# Designing a minibinder for a Glomeromycetes protein

The target is 3203_t:CDS:1, a protein from Glomeromycetes fungi; the sequence here may be one domain of it. Its site combines strands carrying nonpolar side chains and accessible backbone groups, neighboring loops, and a positively charged helical patch.

Target sequence: MMVPQIEHPKSDISVTIVIPSNPIVGKLLTFIYKIMNGSSSATKINVTVEVNESFVFSGYKQTHFYVQPFSTYYFKVNCFPLTSGKVKLPKVKITRIKETDGTEQEEIKITAPGYKESYDDEWYMIFIRPRKELHNELYSI

Starting binder, 88 residues: QSVHGGEVFVRVYDNGKVLYFIPDNERPPFQELLEELLEIIERKAEDNEELAEKIQKMLREVMKKAYKNGDPVDALEKFLKIVKKMAQ

Structure prediction before any mutation:
């Protein structure tokens, strides 16, 4: 049996986003960035939340933390959707910080399991439900 | 240690310092203001959809400006007062 070709790991840090279900205008929405450290060393991570006109963010715009060896850090982004409809998903810049000189390294790619890659050059989209369902549609004849 | 969890709000500028949006302890009062505003917008949309859409667009601009130059909670509170006058 042929041994599978070894693929080069892109990095020993991988990031996936957990997108909350049923987002509603004006209701607190929490995105979870799972930052997994596949190395034997604690890794310092910088996170910057990009502004998005469809949301108001709570918490850090920029912060940093360590991810322990072989561990996952759950970074939460709390926000309020301002409008209903199809809007761009909030984007977060995640970089490794080199301990020796404090420099930011290249941006780490974020993947969204279960979401289709966009065929546009846009980031992922999310649908925000309105605050109030149209009650009268139940009684329309 | 969490500066955002204390009684003192720390605001840092986007010039190499740690920045944050709405502090954790201000999230509940912000949500209350936002829900009140959104209810007004929804009611206005029933009889003046154009004005409701205008208010919605103004909200986004007010929040965008507040991130750069101000306090989002204070900005929303002031905006809510204006919207109440517009919706009378």
């Amino acid at each position: 049996m042929m041994v599978p070709q070894i693929e080069h790991p892109k990095s020993d840090i991988s990031v996936t986003i957990v997108i909350p279900s049923n987002p509603i205008v004006g209701k607190l929405l929490t995105f979870i960035y799972k930052i997994m450290n596949g190395s034997s060393s604690a890794t310092k991570i910088n996170v910057t939340v990009e502004v998005n006109e469809s949301f108001v963010f709570s918490g850090y715009k920029q912060t940093h933390f360590y991810v322990q060896p072989f561990s996952t850090y759950y970074f939460k982004v709390n926000c309020f959707p301002l409008t209903s409809g199809k809007v761009k998903l909030p984007k977060v810049k995640i970089t490794r910080i080199k301990e020796t000189d404090g420099t930011e390294q290249e941006e780490i790619k974020i993947t969204a399991p279960g979401y289709k890659e966009s065929y546009d050059d846009e980031w992922y989209m999310i649908f925000i439900r309105p605050r109030k369902e149209l009650h009268n549609e139940l009684y329309s004849i | 240690q969490s500066v955002h969890g204390g009684e003192v709000f720390v605001r840092v500028y986007d010039n190499g310092k740690v920045l944050y949006f709405i502090p954790d302890n201000e999230r509940p009062p912000f949500q209350e203001l936002l829900e009140e505003l959104l209810e007004i917008i929804e009611r206005k949309a029933e009889d003046n959809e154009e004005l409701a859409e205008k208010i919605q667009k103004m909200l986004r601009e007010v929040m965008k400006k507040a991130y750069k130059n101000g306090d989002p909670v204070d900005a929303l509170e002031k905006f809510l007062k204006i919207v109440k006058k517009m919706a009378q």

All structures and binding effects described here are computed rather than measured. Each candidate is made from and compared with the reference, the best design so far. Residues belong to the binder unless marked as the target's.

## Helix 1 and the strand-pairing loop

Q: In the binder's loop, Leu19 pairs its backbone with target Lys61 and Gln62. On helix 1, Gln31 touches target Phe80, Glu35 forms a salt bridge with target Lys27, and Leu38 meets target Val25 and Arg131. What follows from p.Leu19His, p.Gln31Arg, p.Glu35Tyr and p.Leu38Ile?

A: Predicted binding is far weaker. The candidate cannot be placed reliably, so contacts cannot show which mutation is responsible.

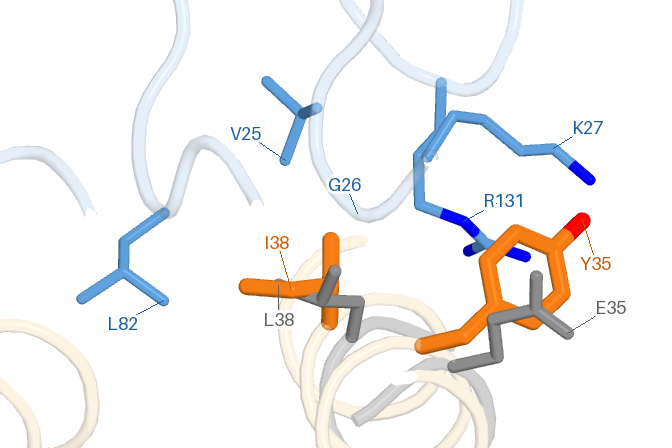
p.Leu38Ile and p.Glu35Tyr are laid onto the earlier pose near target Val25, Lys27 and Arg131, with old side chains gray, new ones orange and target residues blue. Only one of the repeated predictions is pictured each time, with dashes for its possible hydrogen bonds; only those that persist from model to model count as bonds in the text.

Q: Ile22 rests against target Val56 and Ser58, while its backbone hydrogen-bonds to target Phe57, Ser58 and Gly59. Glu39 grazes target Arg131. With Leu19 and Leu38 placed as before, how do p.Leu19Ile, p.Ile22Arg, p.Leu38Trp and p.Glu39Gln fare?

A: This candidate scores far below the reference, and its pose is uncertain. A charge at position 22 may disrupt strand pairing, though the other mutations could contribute.

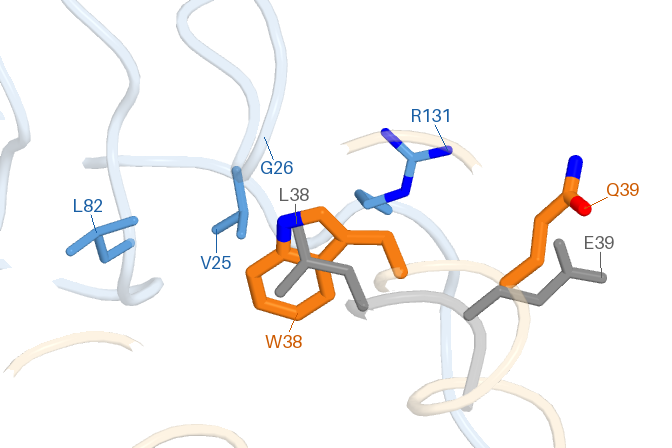
p.Leu38Trp and p.Glu39Gln appear with target Val25, Leu82 and Arg131.

Q: Val8 has no lasting target contact, and Glu35 pairs with target Lys27. What do p.Val8Arg and p.Glu35Asp do?

A: They are predicted to boost binding, and both enter the reference. Asp35 forms a salt bridge with target Arg131 instead. Gln31 and Tyr67 gain hydrogen bonds to the backbones of target Gly26 and Phe55, respectively, while Leu19 loses its bond to target Gln62. The shorter acid may seat the helix better, but an indirect effect of Arg8, still off the interface, remains possible.

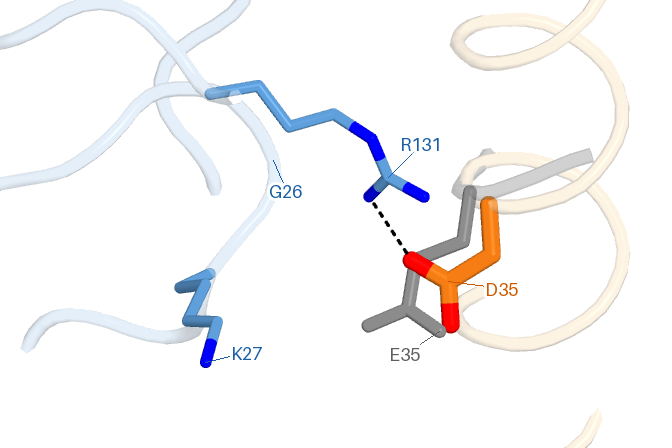
p.Glu35Asp is shown beside target Gly26, Lys27 and Arg131.

## The central strand and neighboring loops

Q: Ile22 lies along target Val56 to Gly59, and Arg60 on helix 2 touches target Thr83. What is the effect of p.Ile22Thr with p.Arg60Ala?

A: The result is a far poorer predicted binder, without a dependable pose. Threonine keeps isoleucine's branching but is smaller and more polar, which may suit this surface badly.

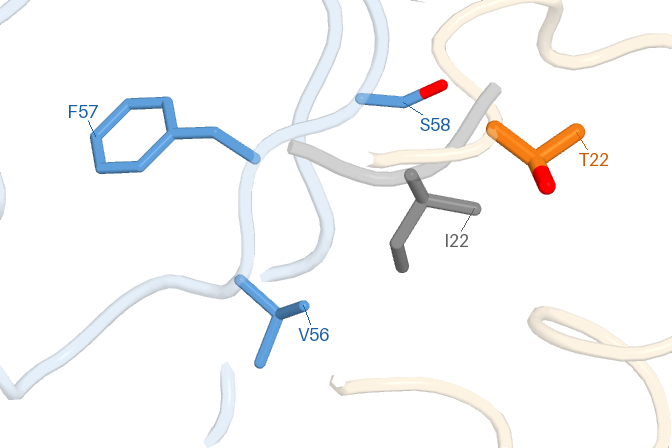
p.Ile22Thr is laid onto the earlier pose by target Val56, Phe57 and Ser58.

Q: Phe30 on helix 1 contacts target Phe80 and shares target Val56 with Ile22. How does the pair p.Ile22Asn and p.Phe30Tyr compare?

A: It is far inferior by the score. The binder shifts, Asn22 has no lasting contact, and Phe21 loses packing against target Val49, Phe57 and Tyr60. Tyr30 leaves target Phe80 and hydrogen-bonds to the backbone of target Phe57, possibly competing with the loop for that strand.

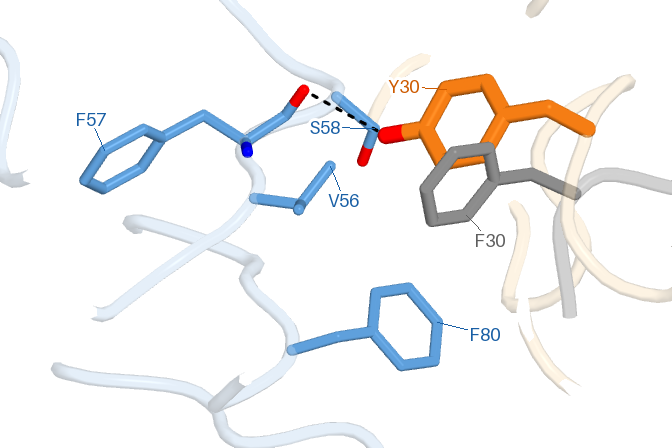
p.Phe30Tyr is drawn with target Val56, Phe57 and Phe80.

Q: Tyr67 on helix 2 touches target Val51 and Val56 and bonds to the backbone of target Phe55 and Phe57. Phe30 spans target Val56 and Phe80. What happens with p.Phe30Arg and p.Tyr67Met?

A: They are predicted to diminish binding greatly, and no reliable pose emerges. Plausibly, arginine brings charge into a nonpolar patch while methionine cannot replace tyrosine's hydrogen bonds.

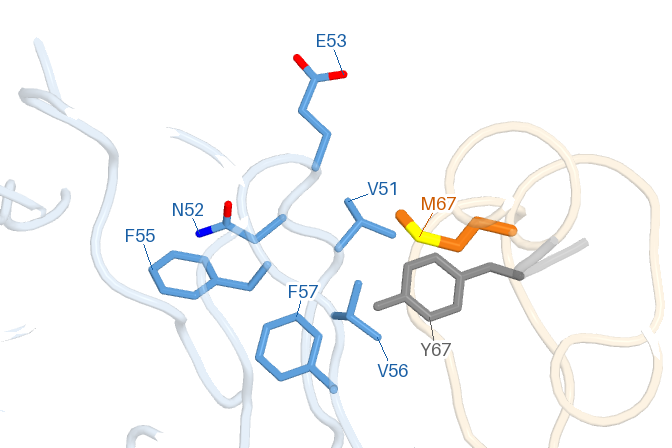
p.Tyr67Met appears near target Val51, Phe55, Val56 and Phe57.

Q: Phe9 sits in a loop without steady target contact, while Leu38 meets target Val25 and Arg131. What comes of p.Phe9Pro and p.Leu38Tyr?

A: Predicted binding is stronger, and this becomes the reference. Tyr38 keeps leucine's partners, adds target Gly26 and bonds to the backbone of target Leu82. Gln31 gains contacts with target Lys27 and Leu28, although helix 2 loses contacts at target Leu82 and Thr83. A ring tipped with a hydroxyl seems to suit these loops, but its effect is not separated from that of Pro9, which stays off the interface.

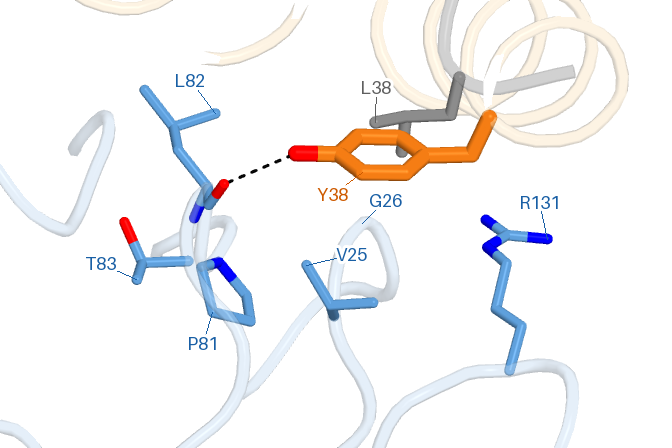
p.Leu38Tyr is shown among target Val25, Gly26, Leu82 and Arg131.

## Around the loop's aromatic contacts

Q: Tyr20 brushes target Lys61, and Ile22 pairs with the central strand. How do p.Tyr20Met and p.Ile22Gln fare?

A: The candidate scores far below the reference. In a shifted pose, Met20 only grazes target Gly59, Gln22 loses hold of the strand, and Phe21 moves from target Val49 toward target Phe80. A polar residue at 22 again seems to unseat the loop.

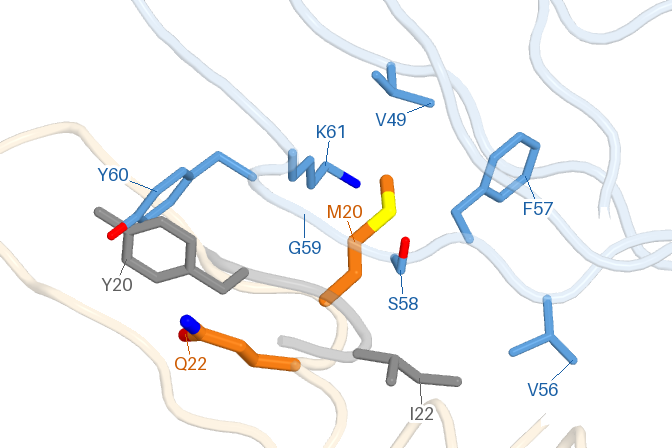
p.Ile22Gln and p.Tyr20Met are drawn along target Val56 to Lys61.

Q: Phe21 nestles against target Val49 and Phe57 through Lys61. Arg27 on helix 1 touches target Leu28, Asn78 and Phe80 and hydrogen-bonds to target Ser58. What do p.Phe21Leu and p.Arg27Ala do?

A: They give a poorer predicted binder. The pose moves, Leu21 retains only target Phe57 and Lys61, and Ala27 only target Phe80. The smaller side chains probably leave too much surface uncovered.

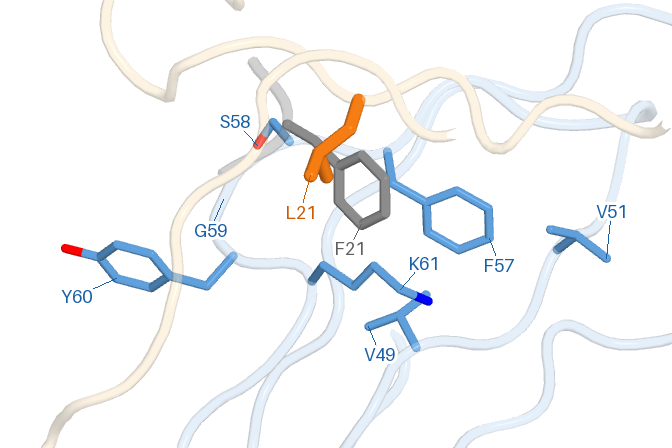
p.Phe21Leu appears with target Val49, Phe57 and Lys61.

Q: Val3, in a loop, skims target Phe65, while Ile22 holds the central strand. What follows from p.Val3Met and p.Ile22Thr?

A: Predicted binding is much weaker. Met3 has no stable contact, Thr22 scarcely reaches target Ser58 and Gly59, and Arg27 lets go of target Ser58. Threonine has now fared badly alongside different mutations, which points to position 22 as the likely cause.

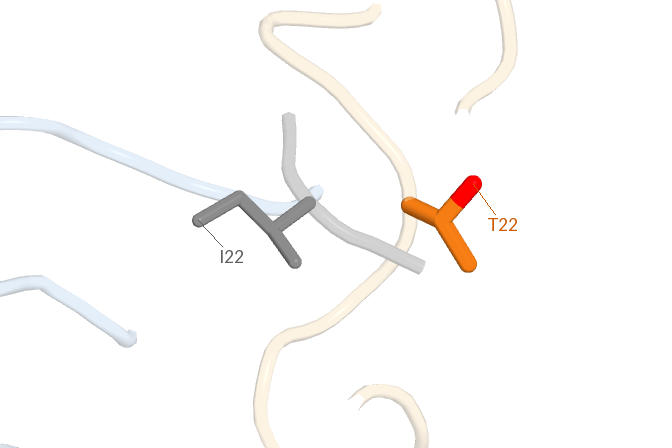
p.Ile22Thr is shown with the old binder laid onto the new pose.

Q: Tyr20 lightly touches target Lys61, and Phe21 covers the patch around target Val49 and Phe57. How do p.Tyr20Val and p.Phe21Trp compare?

A: The candidate scores about level with the reference, which is retained. Val20 leans on target Tyr60. Trp21 contacts target Val49, Phe57 and Lys61 and pairs its backbone with target Gly59, suggesting room for a larger, mostly nonpolar ring.

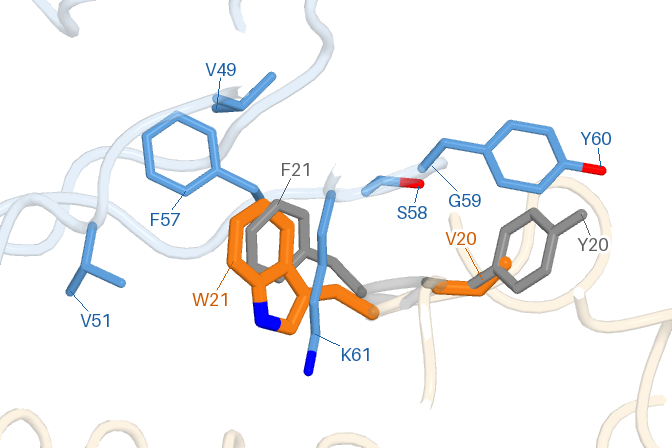
p.Phe21Trp and p.Tyr20Val are drawn with target Val49, Phe57, Tyr60 and Lys61.

Q: Phe30 touches target Val56 and Phe80; Tyr67 touches target Val56 and bonds to the backbone of target Phe57. What happens with p.Phe30Met and p.Tyr67Trp?

A: This candidate is far inferior by the score. The binder shifts, Met30 keeps only target Phe80, and Ile22 loses its bond to target Phe57. Trp67 reaches target Val49, Val51, Phe57 and Lys61, so its bulk may intrude on the patch that Phe21 uses.

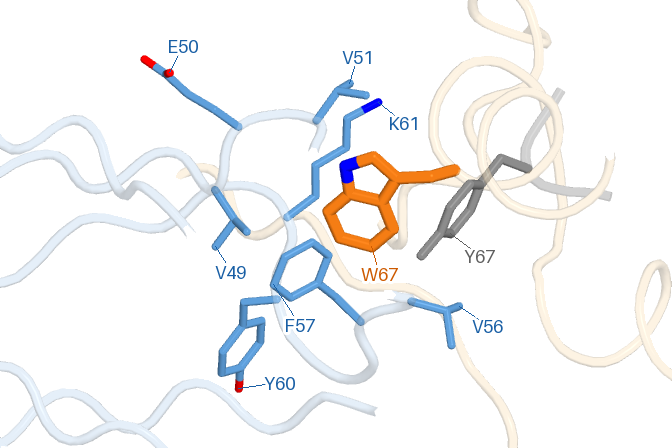
p.Tyr67Trp appears among target Val49, Val51, Phe57 and Lys61.

Q: Phe21 occupies that patch, and Asp35 now forms salt bridges with target Lys27 and Arg131. What is the effect of p.Phe21Ile and p.Asp35Tyr?

A: They are predicted to diminish binding. Ile21 misses target Val49 and Tyr60. Tyr35 still contacts target Lys27 and Arg131, but without salt bridges. Shorter reach, lost charge or both could account for the drop.

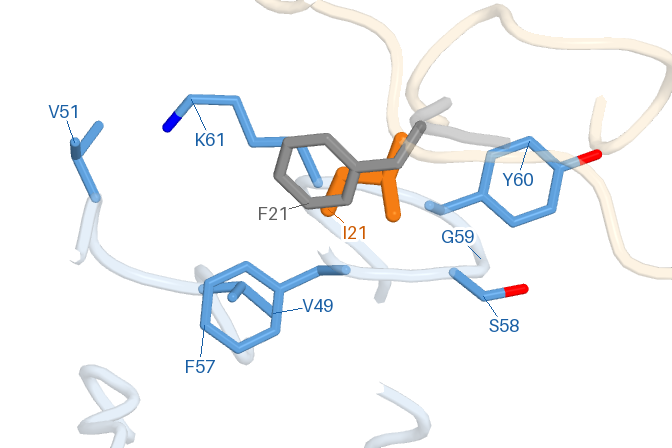
p.Phe21Ile is shown near target Val49, Phe57 and Tyr60.

Q: Leu34 on helix 1 lies against target Gly26 and Phe80, and Phe21 reaches target Val49. How do p.Phe21Tyr and p.Leu34Phe fare?

A: Predicted binding is weaker. Tyr21 bonds to the backbone of target Val49 but loses target Tyr60, while Phe34 trades target Gly26 for target Leu82. These exchanges do not clearly explain the result.

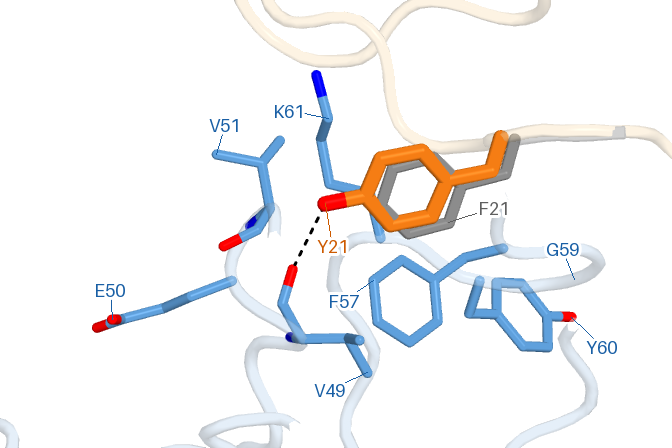
p.Phe21Tyr is drawn with target Val49, Phe57 and Gly59.

## The flanks of the interface

Q: Ser2 has no lasting target contact, and Glu46 on helix 1 grazes target Lys132. What do p.Ser2Thr and p.Glu46Asp change?

A: Predicted binding is essentially unchanged, so neither is kept. Thr2 stays off the interface, and Asp46 forms a salt bridge with target Lys132, perhaps too exposed to water to add much.

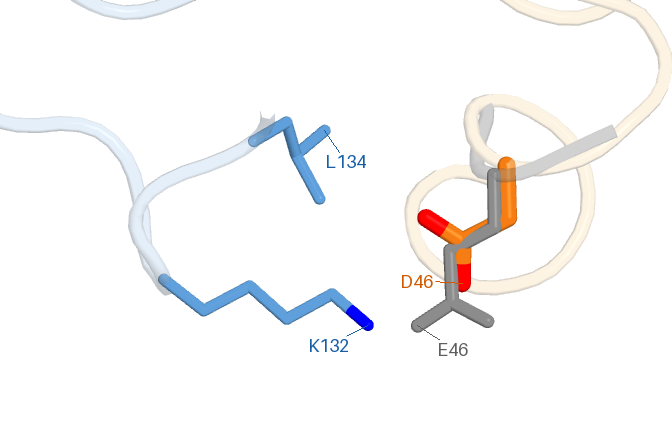
p.Glu46Asp appears beside target Lys132 and Leu134.

Q: Loop residues Gly5 and Gly6 lack steady target contacts. On helix 2, Lys64 brushes target Glu53, and Tyr67 engages target Val56 and Phe57. What comes of p.Gly5Pro, p.Gly6Pro, p.Lys64Tyr and p.Tyr67Gln?

A: The candidate is a better predicted binder and becomes the reference. In a shifted pose, Tyr64 lies across target Val51, Asn52 and Glu53. Gln67 touches target Val51 and Val56, hydrogen-bonds to the backbone of target Phe55 and Phe57, and uses its own backbone to bond with target Lys61. An amide both donates and accepts hydrogen bonds, which may suit the strand edge. The prolines remain off the interface but might stiffen their loop; no mutation can be credited alone.

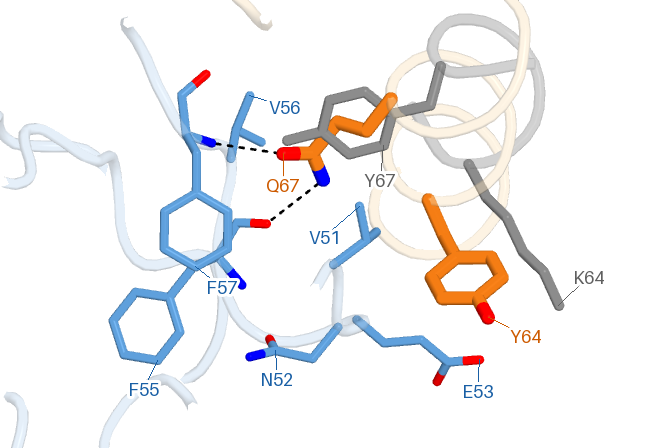
p.Tyr67Gln and p.Lys64Tyr are shown with target Val51, Glu53, Phe55 and Phe57.

## The whole interface

This last reference is the best overall, scoring far above the start with a confidently predicted interface. It carries p.Gly5Pro, p.Gly6Pro, p.Val8Arg, p.Phe9Pro, p.Glu35Asp, p.Leu38Tyr, p.Lys64Tyr and p.Tyr67Gln.

Final binder: QSVHPPERPVRVYDNGKVLYFIPDNERPPFQELLDELYEIIERKAEDNEELAEKIQKMLREVMYKAQKNGDPVDALEKFLKIVKKMAQ

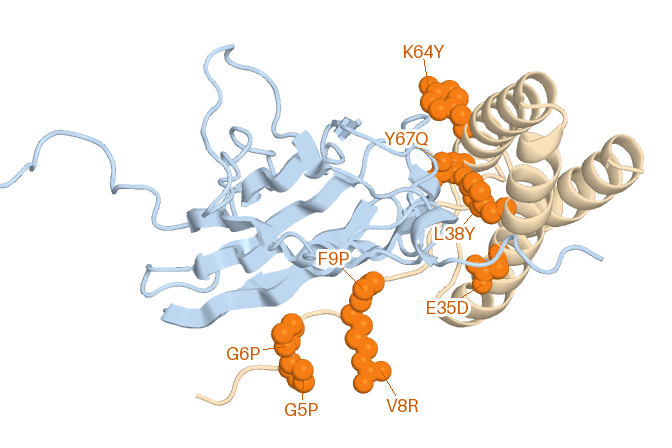
The final complex has the target in pale blue and the binder in pale orange, with side chains that differ from the start as orange spheres.

The predictions favor a loop whose backbone pairs with target Phe57 through Lys61, with isoleucine at 22 and a large nonpolar ring, phenylalanine or tryptophan, at 21. On helix 1, they favor Arg27, Phe30 and Leu34 around target Phe80, a short acid at 35 facing target Lys27 and Arg131, and tyrosine at 38. On helix 2, they favor tyrosine at 64 over the target's loop, with glutamine at 67 bonding to the strand backbone.

Because mutations always come in groups, these preferences are inferences. The clearest thing to avoid is a polar or charged residue at 22. The predictions also weigh against shrinking 21 and 27, replacing Phe30, removing the acid at 35, and placing methionine or tryptophan at 67.